# An antibody Fv against an SH3 domain-containing protein

The target, an SH3 domain-containing protein or one domain of it: MPSKPETSKPQPAPSGWYAEKARFKSNQGNEPIMILDRVPNGKIIGKIYPGDKVKYDAVKHEDGYVWIRQTRSKGYGDIAIGKDNGVKRTESWGPCY

The starting Fv: VH: EVQLVESGGGLVQPGGSLRLSCAASGFTFIRYFDHWVRQAPGKGLEWVGALEPDDDTYYNSNLKSRFTISRDTSKNTVYLQMNSLRAEDTAVYYCARSGYIPDRFGKIYWGQGTLVTVSS VL: DIQMTQSPSSLSASVGDRVTITCRASESIKKYLSWYQQKPGKAPKLLIYNAKNLESGVPSRFSGSGSGTDFTLTISSLQPEDFATYYCKQNYNKPRTFGQGTKVEIK

All structures and binding effects described here are computed, not measured in a laboratory. The prefixes H: and L: mark the binder's heavy and light chains, and unprefixed residues belong to the target. Numbering is sequential along each chain and follows no antibody scheme.

CDR-H3 lies against the aromatic residues Tyr65, Trp67 and Trp93 and reaches Lys83. The acidic CDR-H2 faces Lys47, near Met34 and Ile44, while CDR-H1 meets the loop from Asn41 to Ile44. The light chain mainly covers the polar loop from Asn27 to Glu31. The starting Fv is the first lead.

## 1. L:Tyr32

The first variant has arginine in place of L:Tyr32, which rests against Gln28 and hydrogen-bonds to it. The mutation is predicted to impair binding severely. Arginine lies against Gly29 instead, the pose shifts, and CDR-H3 loses some packing. The ring probably helps to seat the Fv.

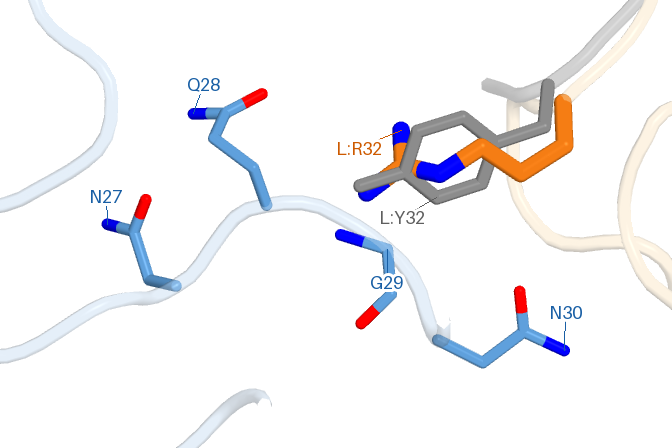
Arginine (orange) in place of L:Tyr32 (gray, old binder overlaid on the new pose), with target residues Asn27 to Asn30 in blue. Dashes in these pictures mark polar contacts in a single prediction; the discussion ignores those that don't recur across predictions.

## 2. L:Tyr92 and L:Lys94

Threonine in place of L:Tyr92 accompanies arginine in place of L:Lys94. The tyrosine hydrogen-bonds to the backbone of Asn27 and Gly29, and the lysine lies along Asn30 and Glu31. Predicted binding is essentially unchanged. Threonine only grazes the loop, while arginine forms a salt bridge with Glu31, so a loss and a gain may cancel.

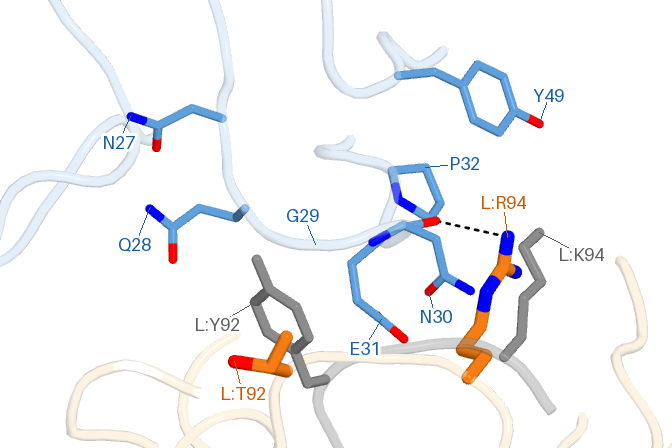
Threonine and arginine in place of L:Tyr92 and L:Lys94, beside Asn27 to Pro32.

## 3. H:Glu52 and H:Asp54

Glutamine in place of H:Glu52 and glutamate in place of H:Asp54 alter residues that both form salt bridges with Lys47. The predicted loss is large. No reliable pose emerges, so a disturbed fit around Lys47 is only a conjecture.

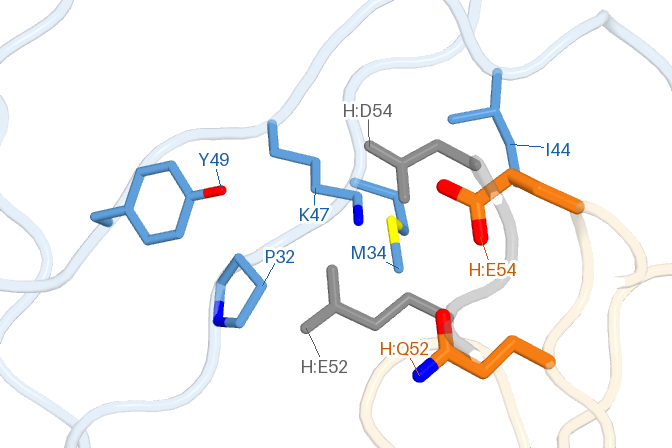
Glutamine and glutamate in place of H:Glu52 and H:Asp54, near Met34 and Lys47.

## 4. H:Asp54 and H:Tyr58

This variant puts arginine in place of H:Asp54, a partner of Lys47, and histidine in place of H:Tyr58, which brushes Glu31. It is a much poorer predicted binder, with no dependable pose. Repulsion between arginine and Lys47 is plausible, although the histidine may contribute.

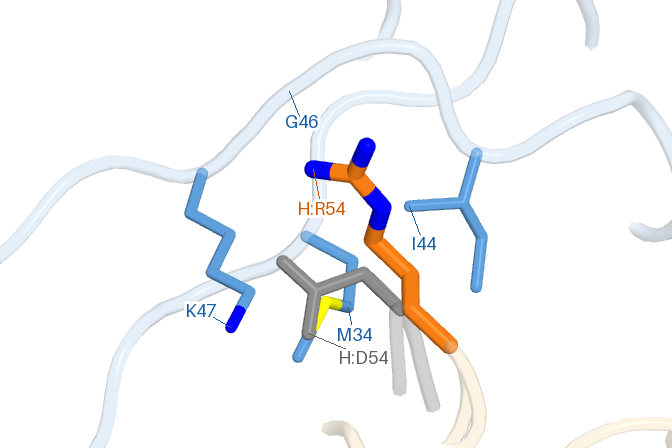
Arginine in place of H:Asp54, near Met34, Ile44 and Lys47.

## 5. H:Asp54

Glutamate in place of H:Asp54, now alone, keeps the charge facing Lys47 and adds a methylene group. The variant is far inferior by the score, and its pose is uncertain. Charge alone seems insufficient here, and aspartate's shorter reach probably matters. This mutation could also account for variant 3.

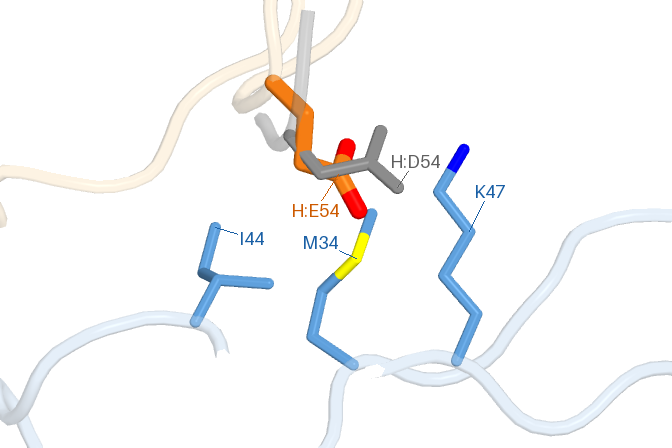
Glutamate in place of H:Asp54, near Met34, Ile44 and Lys47.

## 6. H:Arg31 and L:Asn93

Leucine in place of H:Arg31 comes with phenylalanine in place of L:Asn93. The old residues hydrogen-bond to the backbone of Gly42 and Asn30, respectively. A large predicted loss follows. Leucine touches Leu36 and Ile44, but phenylalanine finds no lasting partner. Neither new side chain can hydrogen-bond, and either could be responsible.

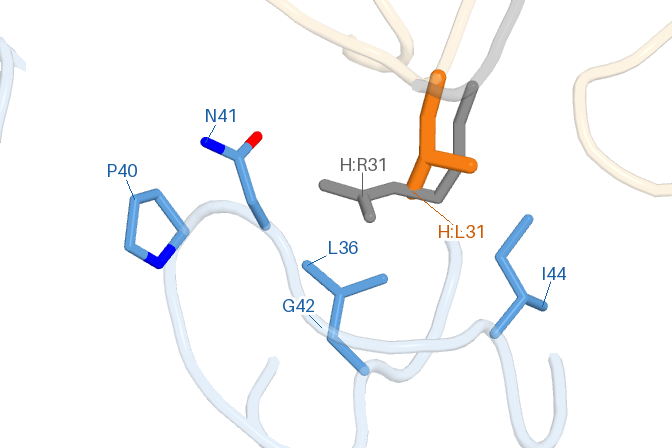
Leucine in place of H:Arg31, with Leu36, Gly42 and Ile44.

## 7. H:Asp54 and H:Ile101

Threonine stands in place of H:Asp54, which pairs with Lys47, and phenylalanine in place of H:Ile101, which nestles against Tyr65, Trp67 and Trp93. Together they are predicted to impair binding. Phenylalanine keeps those neighbours and adds Ala80, while threonine meets Met34. The pose shifts and CDR-H2 loses its salt bridges to Lys47, a likely cost that cannot be assigned to either mutation alone.

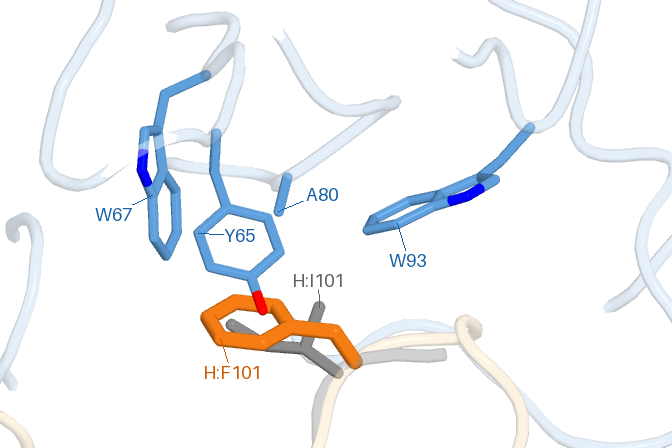
Phenylalanine in place of H:Ile101, among Tyr65, Trp67, Ala80 and Trp93.

## 8. H:Tyr58

Asparagine in place of H:Tyr58 removes a ring that only skims Glu31. The result is a poorer predicted binder. Asparagine makes no stable contact, and CDR-H3 loses touch with Leu36 and Trp67. The tyrosine's own faint contact does not explain the loss.

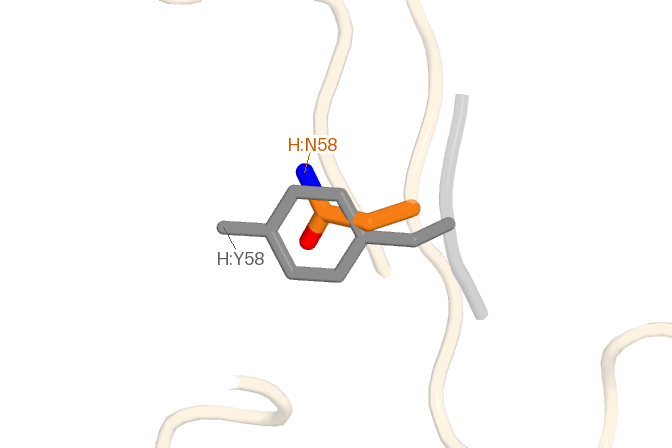
Asparagine in place of H:Tyr58, overlaid, with no target residue near enough to draw.

## 9. H:Arg31 and H:Phe105

Tyrosine in place of H:Arg31 is combined with tryptophan in place of H:Phe105. The arginine contacts Gly42 and Ile44, and the phenylalanine leans on Glu31. The pair is predicted to improve binding, and this variant becomes the current lead. Tyrosine hydrogen-bonds to the backbone of both Gly42 and Ile44, while tryptophan spreads over Gln28, Glu31, Pro32 and Ile33. Either the added bond or the broader packing could supply the gain.

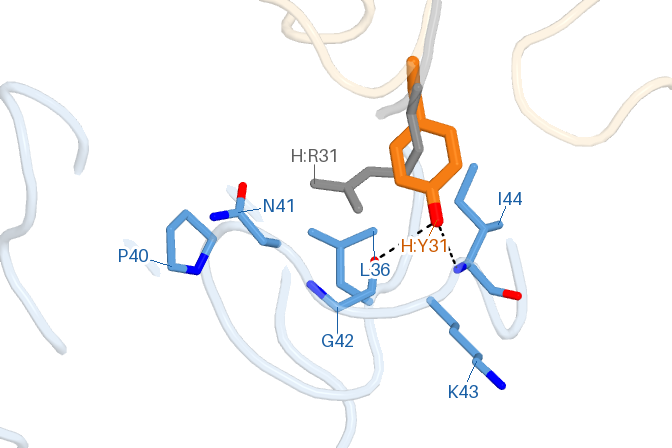
Tyrosine in place of H:Arg31, with Leu36, Gly42 and Ile44.

## 10. L:Lys94

Arginine in place of L:Lys94 returns on its own. In the current lead, the lysine makes only glancing contact with Asn30 and Tyr49. The mutation brings a predicted gain and is carried forward. Arginine hydrogen-bonds with Asn30 and forms a salt bridge with Glu31, probably helped by its long reach and broad guanidinium group. In variant 2, losing L:Tyr92 may have masked this benefit, though the background also differed.

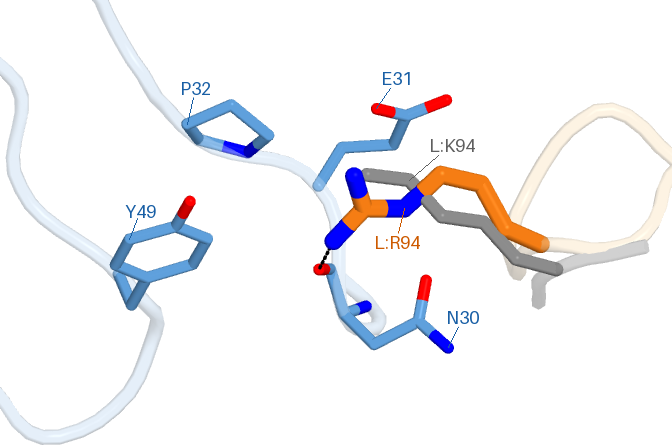
Arginine in place of L:Lys94, overlaid, with Asn30, Glu31 and Tyr49.

## 11. H:Asp103

Glutamine in place of H:Asp103 neutralizes a residue that pairs with Lys83, hydrogen-bonds to Tyr65 and touches Trp93, but also sits near the like-charged Glu91. The variant is a far poorer predicted binder. The pose changes, and glutamine ends up against Glu31. The aspartate's anchoring apparently outweighs any repulsion from Glu91.

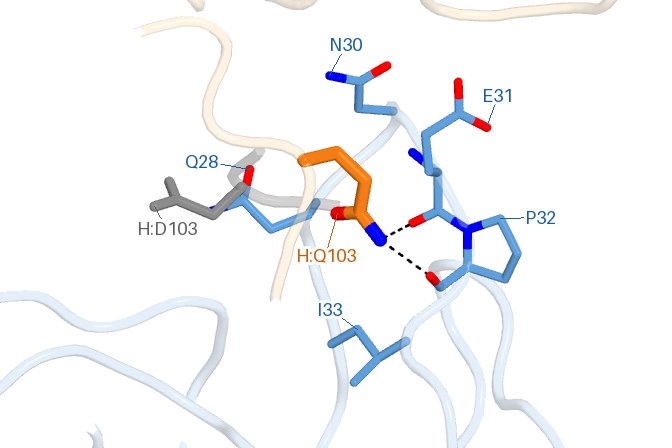
Glutamine in place of H:Asp103, overlaid, with Gln28, Glu31 and Ile33.

## 12. H:Trp105 and L:Tyr32

Leucine in place of H:Trp105 and proline in place of L:Tyr32 remove aromatic side chains that both contact Gln28. This is predicted to impair binding greatly. In a displaced pose, leucine meets Lys83 and Trp93, and proline scarcely reaches Gly29. Lost packing around Gln28 is a likely cause, and proline may also distort CDR-L1.

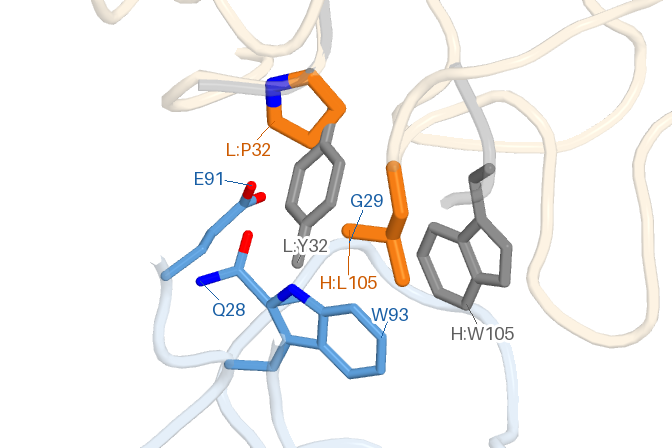
Leucine and proline in place of H:Trp105 and L:Tyr32, overlaid, with Gln28, Gly29 and Trp93.

## 13. H:Tyr31

Tryptophan in place of H:Tyr31 enlarges the residue that bonds to the backbone of Gly42 and Ile44. The variant is about level by the score, and tyrosine stays. Tryptophan keeps the Gly42 bond and lies on Ile44 without bonding to it. New packing nearby, on Met34 and Ile44, may compensate.

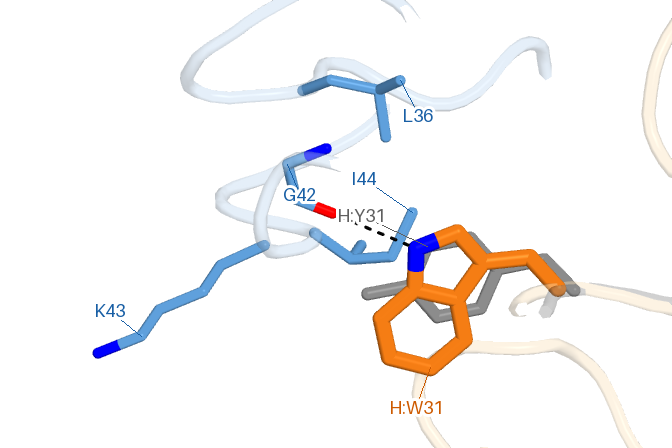
Tryptophan in place of H:Tyr31, with Leu36, Gly42 and Ile44.

## 14. L:Tyr32

Serine in place of L:Tyr32 keeps a hydroxyl but removes the ring beside Gln28. The outcome is a predicted loss. Serine holds no steady contact and is presumably too short to reach Gln28. As with arginine and proline, both the packing and the hydrogen bond to that residue disappear.

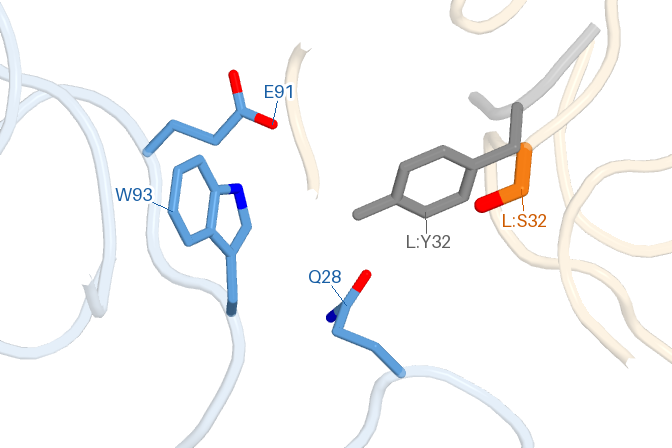
Serine in place of L:Tyr32, with Gln28, Glu91 and Trp93.

## 15. H:Ile101

Leucine in place of H:Ile101 moves the branch point of a side chain lying among Tyr65, Trp67, Ala80 and Trp93. The variant is superior by the score and becomes the current lead. Leucine keeps these partners except Trp67, so the contacts do not explain the gain. Its shape may simply fit with less strain.

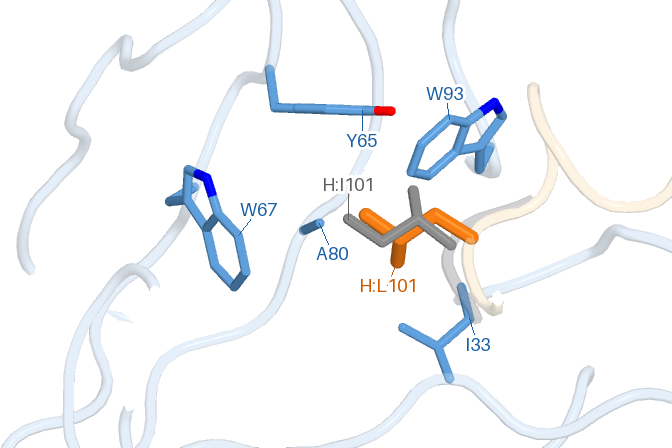
Leucine in place of H:Ile101, among Tyr65, Trp67, Ala80 and Trp93.

## 16. H:Phe33

Histidine in place of H:Phe33 puts a smaller, more polar ring where phenylalanine presses on Glu31. It is predicted to impair binding. Histidine hardly meets Glu31, and L:Tyr92 and L:Asn93 lose hydrogen bonds to the same loop. The phenyl ring may steady that loop against the light chain.

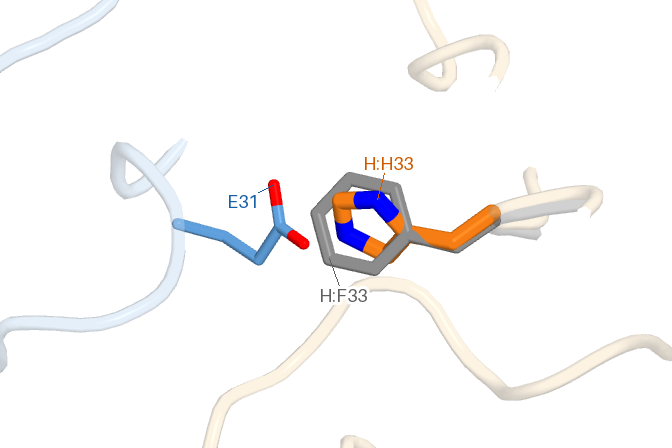
Histidine in place of H:Phe33, beside Glu31.

## 17. L:Lys30

Asparagine in place of L:Lys30 shortens a side chain that hydrogen-bonds to the backbone of Asn27. Predicted binding stays about the same, and lysine is retained. Asparagine merely brushes Gln28, which suggests that the lost bond contributes little.

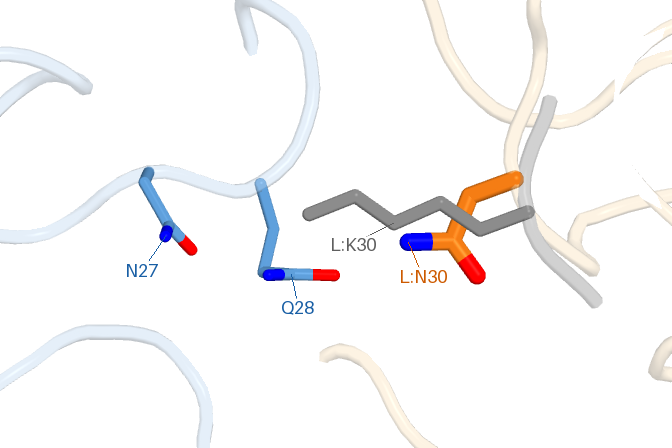
Asparagine in place of L:Lys30, with Asn27 and Gln28.

## What the target asks of a binder

The best design is variant 15, a far better predicted binder than the starting Fv, with a confidently modelled interface. It carries the new residues H:Tyr31, H:Leu101, H:Trp105 and L:Arg94.

Its sequence: VH: EVQLVESGGGLVQPGGSLRLSCAASGFTFIYYFDHWVRQAPGKGLEWVGALEPDDDTYYNSNLKSRFTISRDTSKNTVYLQMNSLRAEDTAVYYCARSGYLPDRWGKIYWGQGTLVTVSS VL: DIQMTQSPSSLSASVGDRVTITCRASESIKKYLSWYQQKPGKAPKLLIYNAKNLESGVPSRFSGSGSGTDFTLTISSLQPEDFATYYCKQNYNRPRTFGQGTKVEIK

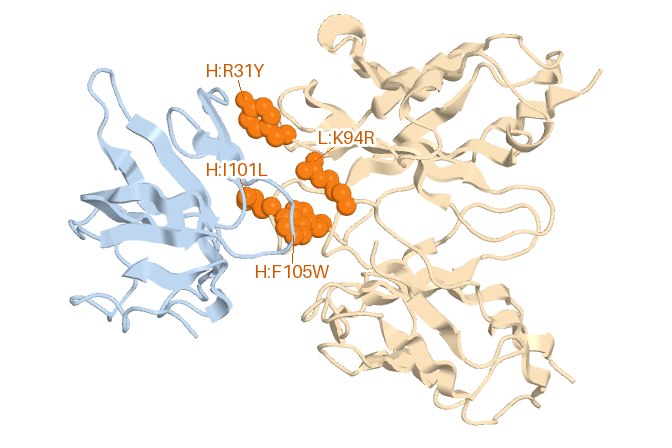
The final complex, with the target pale blue, the binder pale orange and the side chains that differ from the start as orange spheres.

The predictions favor short acidic side chains opposite the target's lysines: H:Asp54 at Lys47, supported by H:Glu52 and H:Asp56, and H:Asp103 at Lys83. Against Tyr65, Ala80 and Trp93 they favor the aliphatic H:Leu101 over isoleucine. Phenylalanine there remains unresolved, because it appears only alongside another mutation.

Along the loop from Asn27 to Glu31, they favor aromatic packing combined with polar bonds. L:Tyr32 holds Gln28, H:Phe33 lies against Glu31, and L:Arg94 pairs with that glutamate's charge. H:Trp105 on this loop and H:Tyr31 at Gly42 and Ile44 bring a predicted gain as a pair, and tryptophan serves about as well as H:Tyr31.

The changes to avoid are replacing either of those anchoring aspartates, even with glutamate in the case of H:Asp54, and giving up the rings of L:Tyr32, H:Phe33 or the lightly contacting H:Tyr58. The predictions also disfavor placing nonpolar side chains at both H:31 and L:93, where the target's backbone offers hydrogen bonds.